# Side-chain replacements in a minibinder against a DoxX-like family protein

The target was a DoxX-like family protein from Tsukamurella tyrosinosolvens.

Target sequence: MNTELVSKATRNAKVAARIARVGIRWMTIATGFGVLASGLAHFIFPGMFQRVTRPVFPDDTVYRVQVHGAAEMAIGAALIVKETRPAGLVGGAVYGVYLAERTLSWLSQRLRRAAPVPAPSSPSAGAGIRPTE

Starting binder sequence: SEEERMAALAKEAKKVLKPPLRLILKIAEGHAPDAPVPPEEEERRDAIAERVLDGMTPDEVFSLAYLFSQIYLPFGPYLDFFFFFRRLR

Predicted starting complex, target first:
């Protein structure tokens, strides 16, 4: 009972780990094609990407769209090619963190503005609260 | 109508954007993504998310949707695979 079941469970665990490793490799390649296509789209439809990029990156939006497109193409290609795949993973992580940081920074400004104001705490809290210097 | 079509698309996009924004608020308040919370807290976050989205122009709504999708693109398949693999374990 225990010896046979433990041996079978161990073989099943090894097979599952191999399937997971193979699956991760092919998912990485598929992700690479998706990122490459996304990067290429920045150059095919620059007007659309400029429009959606401008609210968060208002300075030099045209340049930002080109940099994002180029970075995504490089990351995507690097993920597809076995020899550069580790560099693609690192670059993808850095790019993802970059976008997440900018998005969260932008969102935090809007969240602070939209936070519920408590029931009126002081209707007379006018000009006297902040001293003018 | 080009402006009216964009406003209609933005309205639909807000519906899709509210759940992930609500999740971001939950994480910012120190909760795990799957932590059980009282329904009152979820309704409060939902109201905040809705207010934030209502204060956005259509272009800002589309920018948020674009950024969420771009952040998801390199990480999302791995997260889906990880949760699928964990269920198989």
């Amino acid at each position: 009972m225990n010896t046979e079941l433990v041996s079978k469970a161990t073989r099943n665990a090894k097979v599952a780990a191999r399937i997971a490793r193979v699956g991760i490799r092919w998912m990485t390649i598929a992700t690479g094609f998706g990122v490459l296509a996304s990067g290429l789209a920045h150059f095919i439809f620059p007007g659309m990407f400029q429009r959606v990029t401008r609210p968060v990156f208002p300075d030099d939006t045209v340049y930002r769209v080109q940099v994002h497109g180029a970075a995504e193409m490089a990351i995507g290609a690097a993920l597809i090619v076995k020899e550069t795949r580790p560099a693609g993973l690192v670059g993808g992580a850095v790019y993802g963190v970059y976008l997440a940081e900018r998005t969260l920074s932008w969102l935090s400004q809007r969240l602070r503005r939209a936070a519920p104001v408590p029931a009126p705490s002081s209707p007379s809290a006018g000009a006297g609260i902040r001293p003018t210097e | 109508s080009e402006e009216e079509r964009m406003a209609a698309l933005a309205k639909e996009a807000k519906k899709v954007l509210k759940p992930p924004l609500r999740l971001i608020l939950k994480i910012a308040e120190g909760h795990a993504p799957d932590a059980p919370v009282p329904p009152e807290e979820e309704e409060r976050r939902d109201a905040i998310a809705e207010r934030v989205l209502d204060g956005m122009t259509p272009d800002e709504v589309f920018s948020l949707a674009y950024l969420f999708s771009q952040i998801y693109l390199p990480f999302g398949p791995y997260l889906d695979f990880f949760f699928f693999f964990r269920r198989l374990r």

All structures and outcomes described here were computed, and none was measured in an assay.

## M6→K + E60→P + F68→Y

In the starting binder, M6 grazed target R51, E60 lay against target P55 and W106 and formed a salt bridge with R110, and F68 rested on target T103 and L107. If tested, this mutant was expected to fall far behind the parent sequence, the best design to that point, and it was discarded. No reliable bound arrangement emerged. Proline removes the charge and can distort the third helix, making it a plausible cause, but the replacements could not be judged separately.

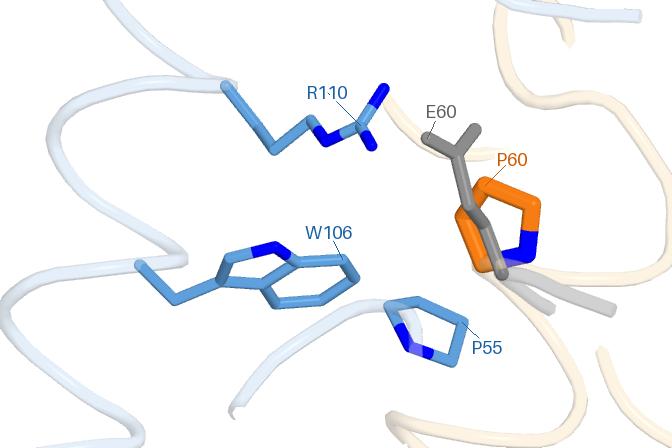
Binder E60→P near target P55, W106 and R110, with the old side chain in gray, the new one in orange and target residues in blue. Only one of the repeated predictions is pictured each time, with dashes for its possible hydrogen bonds; the description keeps to bonds found in a majority of the models.

## E29→D

Binder E29, in the first helix, had no stable contact with the target. With aspartate in place, the target was predicted to be engaged about as well as by the parent sequence, which was retained. The shorter side chain kept the charge and likewise stayed clear of the interface.

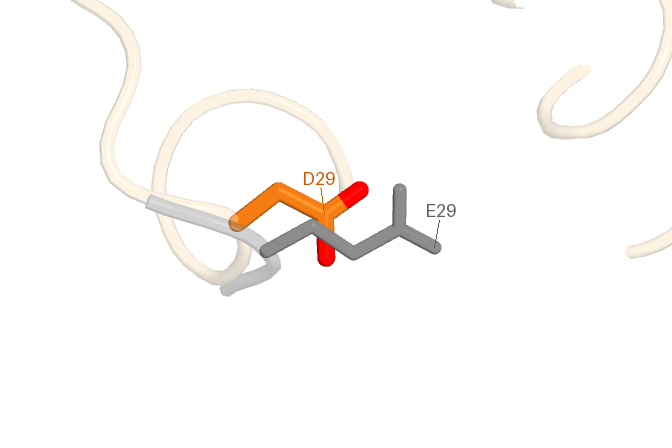
Binder E29→D, with no target residue near enough to be drawn.

## M56→Q

Binder M56, in the loop before the third helix, leaned on target W106. The glutamine mutant probably bound about equally, according to the prediction, and was not adopted. Q56 kept the W106 contact and also touched and hydrogen-bonded to target R110, suggesting that this site accepted a polar side chain without gaining from it.

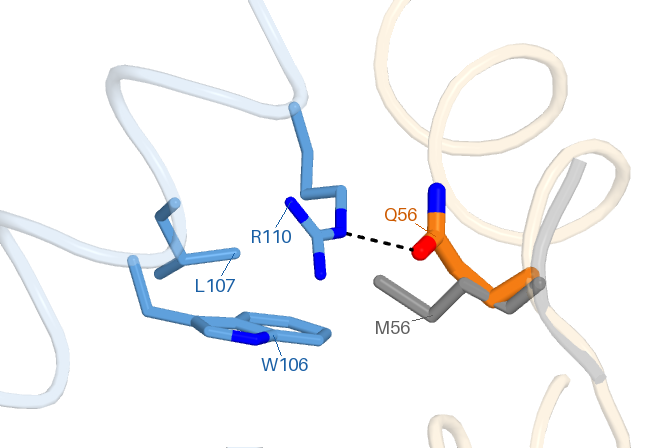
Binder M56→Q beside target W106, L107 and R110.

## E60→L

Binder E60 combined packing against target P55 and W106 with a salt bridge to R110. When leucine was introduced, modelled binding weakened, and the parent sequence stood. L60 preserved that packing but could not pair with the arginine. Binder R51 and V52 also lost target A114, and binder M56 lost W106. The negative charge thus appeared to help seat this whole region.

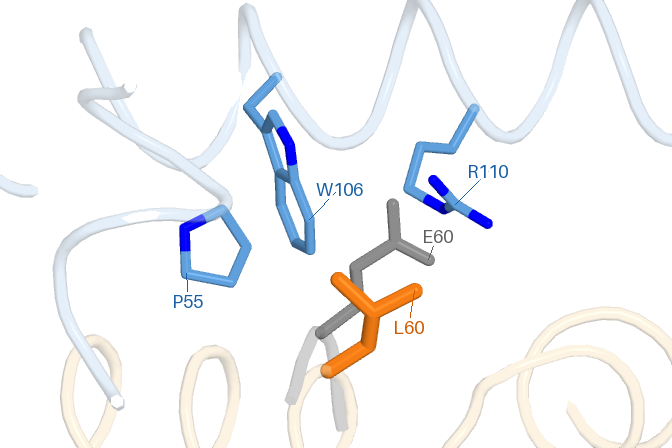
Binder E60→L among target P55, W106 and R110.

## V52→A

Binder V52, in the second helix, pressed against target L111 and A114. In a test, the alanine mutant was expected to come out ahead, and it became the parent sequence. A52 only brushed target R110, L111 and A114, but binder I48 now reached target A114 and A115. Removing the branched side chain may have let the helix settle closer, so that a neighbouring residue supplied the packing.

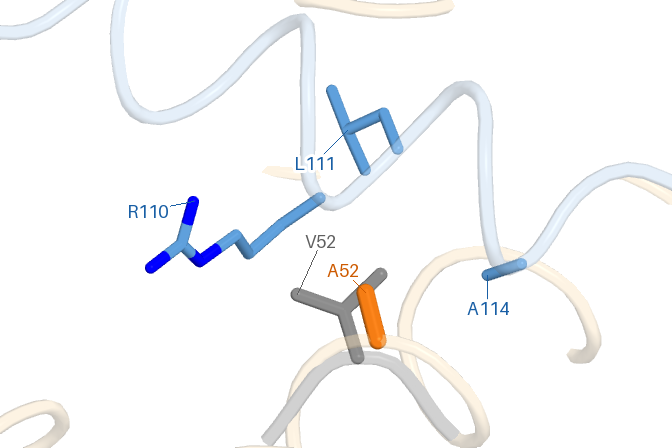
Binder V52→A facing target R110, L111 and A114.

## E60→R

Binder E60 still formed its salt bridge with target R110, beside P55 and W106. With arginine in its place, predicted engagement was far worse than for the parent sequence, and the mutant was dropped. R60 touched W106 but put a positive charge next to R110. Binder L73 gained target G34, while binder M56 lost W106 and binder D59 lost its packing on target R51. Turning attraction into repulsion probably explained why this cost more than leucine had.

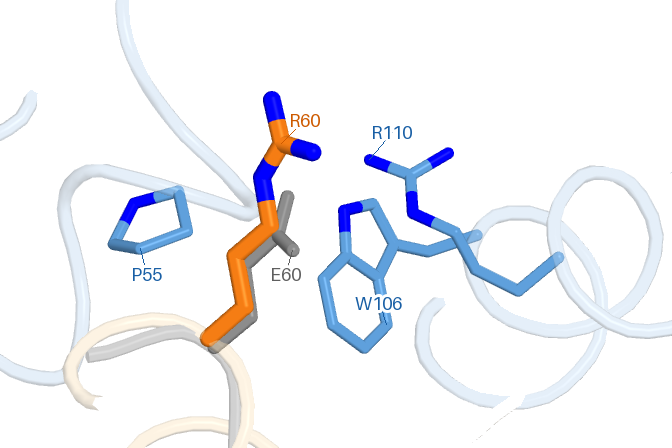
Binder E60→R near target P55, W106 and R110.

## R51→N

Binder R51, in the second helix, lay against target A114 and hydrogen-bonded to its backbone. The asparagine mutant was computed to bind worse and was set aside. N51 scarcely reached A114, and binder I48 lost that residue too, although binder Y78 gained a hydrogen bond to the backbone of target T28. Asparagine was probably too short to hold this end of the target helix.

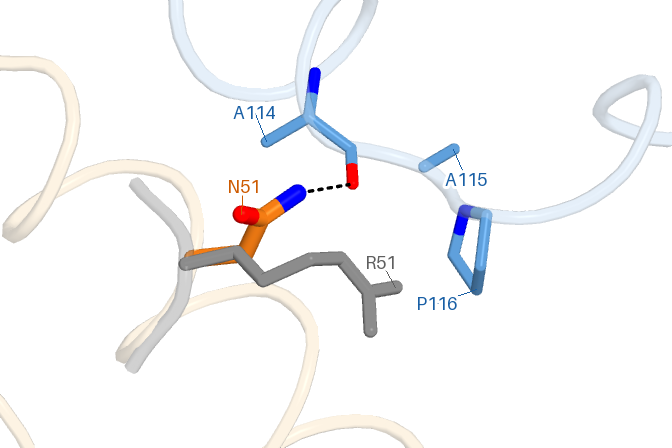
Binder R51→N near target A114, A115 and P116.

## R51→F + A52→V + L73→F

Binder R51 held the backbone of target A114, binder A52 lightly touched target R110, L111 and A114, and binder L73 met target V35. When all three were replaced, predicted binding weakened sharply, leaving the parent sequence unchanged. F51 touched A114 without a hydrogen bond, V52 contacted L111, and F73 covered target G34 and V35. Binder I48 lost A114 and A115. The missing bond and restored valine both fitted earlier results, though their shares of the loss, and that of F73, were unresolved.

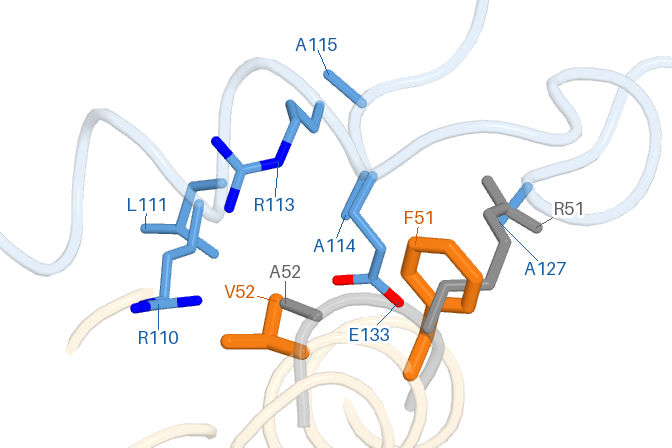
Binder R51→F + A52→V near target R110, L111, R113, A114 and A115.

## A28→G

Binder A28, in the first helix, made no lasting target contact. If tested, the glycine mutant was expected to finish level with the parent sequence, and it was not taken up. G28 also stayed off the target. Binder I71 gained target T103 and binder P74 gained target G92, apparently small adjustments of little consequence.

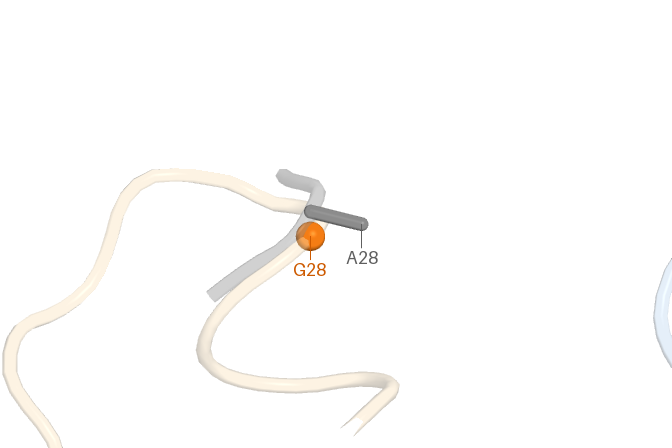
Binder A28→G, with no target residue within drawing range.

## E60→I + L67→F + Y78→E

Along the binder's third helix, E60 paired with target R110, L67 sat against target V56 and T103, and Y78 touched and hydrogen-bonded to target T28. With these replacements, the target was predicted to be engaged far worse, so the parent sequence remained.

I60 touched target W106 and R110, and F67 spread across target T53, V56, F57, L99 and T103. E78 contacted target M27, T28 and T31, hydrogen-bonding to T31 and the T28 backbone. Binder M56 lost W106 and R110, and binder D59 lost its packing on target R51. Broader contact did not rescue the mutant. The missing salt bridge was a likely contributor, although the other replacements may have added to the loss.

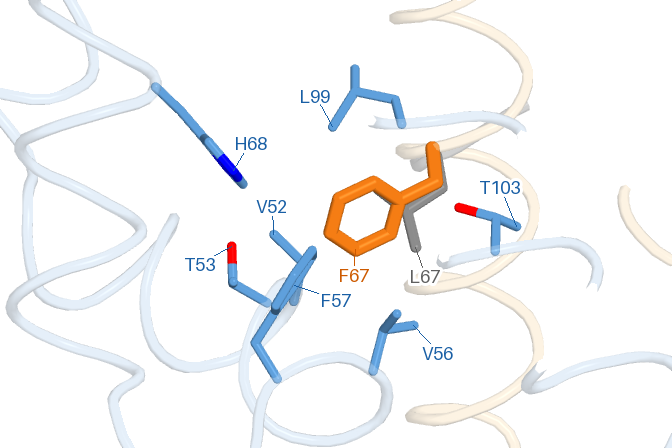
Binder L67→F among target V52, T53, V56, F57, L99 and T103.

## M6→E

Binder M6, in the first helix, had only glancing contact with target R51. The glutamate mutant probably bound about equally in the model and was not carried forward. E6 formed a salt bridge with that arginine, which binder D59 already paired with in the parent sequence, so a further acidic partner may have been redundant.

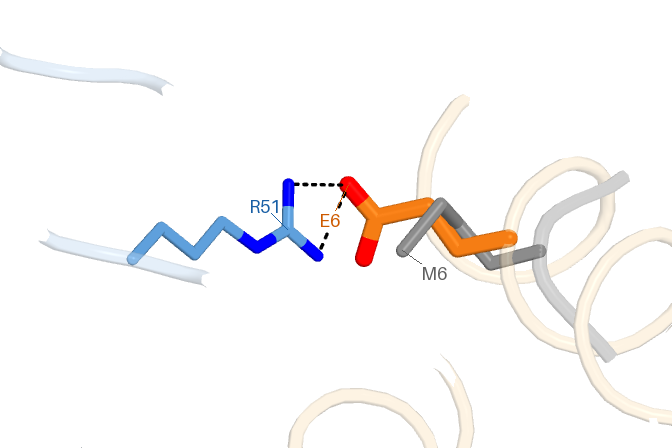
Binder M6→E beside target R51.

## L21→Y

Binder L21, in the first helix, rested on target L107. When tyrosine was substituted, computed binding weakened, and the parent sequence was kept. Y21 still touched L107, and the backbone of binder G55 gained a hydrogen bond to target R110, but binder I48 lost target A114 and A115. The bulkier ring may have shifted the binder enough to open that contact.

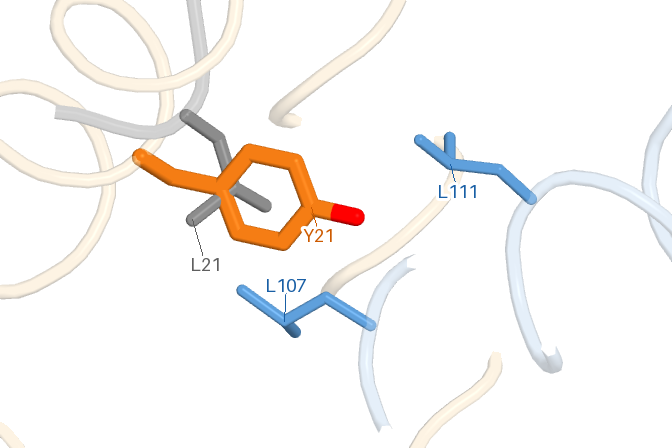
Binder L21→Y against target L107 and L111.

## F81→Y

Binder F81, late in the third helix, lay on target I24 and M27. In a test, the tyrosine mutant was expected to match the parent sequence, which stayed in place. Y81 touched the same residues, suggesting that the ring provided the contact and the hydroxyl was merely tolerated.

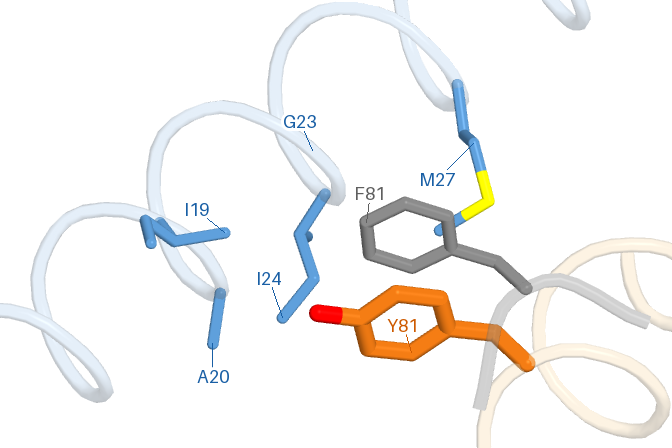
Binder F81→Y near target A20, G23, I24 and M27.

## D59→F + L64→S + L73→Q

In the binder's third helix, D59 formed a salt bridge with target R51, L64 lay against target W106 and L107, and L73 met target V35. With all three replaced, predicted engagement was far poorer, and the mutant was abandoned. The complex could not be modelled with confidence. Removing a charge pair while making two hydrophobic positions polar plausibly undermined the helix's grip, but no single replacement could be blamed.

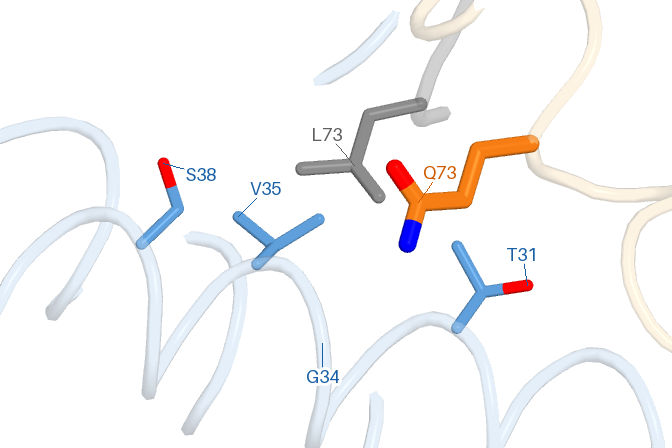
Binder L73→Q near target T31, G34, V35 and S38.

## P74→F + P77→F + Y78→F

Binder P74 skimmed target T31, binder P77 skimmed target M27 and T31, and binder Y78 hydrogen-bonded to target T28. The triple phenylalanine mutant was predicted to bind about equally and did not displace the parent sequence. F74 reached target V35, E72, I75, G92, Y95 and G96, while F77 reached target T31, I75, L79, L89 and G92. Binder I71 gained target T103, but F78 had no stable contact. The new packing may have been offset by the lost hydrogen bond or by an altered backbone without the prolines.

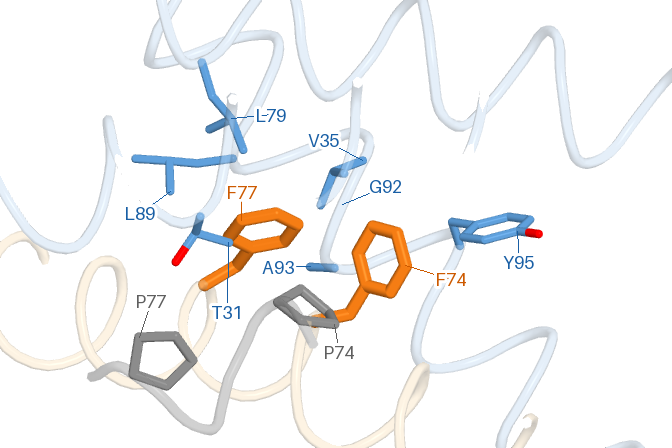
Binder P74→F + P77→F among target T31, V35, L79, L89, G92 and Y95.

## A28→G + E29→D + R45→Y

Binder A28 and E29, in the first helix, and R45, in the second, all lacked stable target contacts. When these replacements were applied, predicted binding strengthened, and the mutant became the parent sequence. None of the new residues engaged the target steadily, and binder E60 lost its packing on target P55, so the contacts did not explain the gain. A28→G and E29→D had each been roughly neutral, but R45→Y was never examined alone and could not be credited separately.

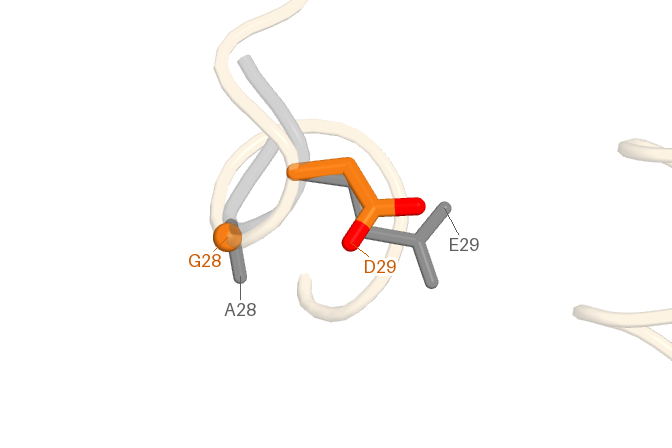
Binder A28→G + E29→D, with no target residue close enough to show.

## The resulting design

The best design carried A28→G + E29→D + R45→Y + V52→A. Its interface was modelled with confidence, and it was predicted to bind far better than the starting binder.

Final binder sequence: SEEERMAALAKEAKKVLKPPLRLILKIGDGHAPDAPVPPEEEERYDAIAERALDGMTPDEVFSLAYLFSQIYLPFGPYLDFFFFFRRLR

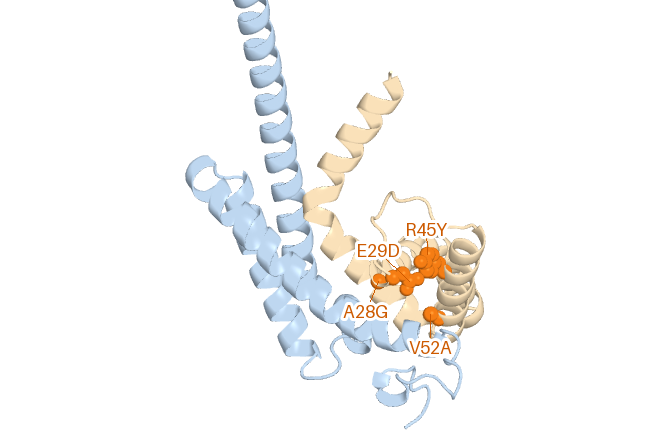
The final complex, with the target in pale blue, the binder in pale orange and side chains that differ from the start as orange spheres.

## What the predictions favored

The binder's third helix carried most of the interface. Its L64, L67, F68 and I71 covered a largely hydrophobic surface including target V56, F57, L99, A100, T103, W106 and L107, with binder L73 on target V35 and binder F81 on target M27. Binder S63, Y66, Q70 and Y78 hydrogen-bonded to the target's V52 backbone, H42, S38 and T28, respectively. From the first helix, binder L21, I24 and L25 covered target L104, L107 and L111. Most of these positions were never varied alone, so their importance rested mainly on the modelled structure.

The clearest preference was for glutamate at binder position 60, opposite target R110, since every mutant lacking it was predicted to bind worse. Binder D59 similarly paired with target R51, though its contribution was not isolated. Near target A114, the predictions favored a long hydrogen-bond donor at binder position 51 and a small side chain at 52, with binder I48 close enough to pack. They tolerated glutamine at binder position 56 and tyrosine at 81.

They argued against neutral or positive residues at binder position 60, shortening binder R51, and extra bulk at binder positions 21 and 52. Added hydrogen bonds, salt bridges and aromatic packing did not by themselves improve predicted binding, and were a poor exchange when the R110 salt bridge or the packing around A114 was lost.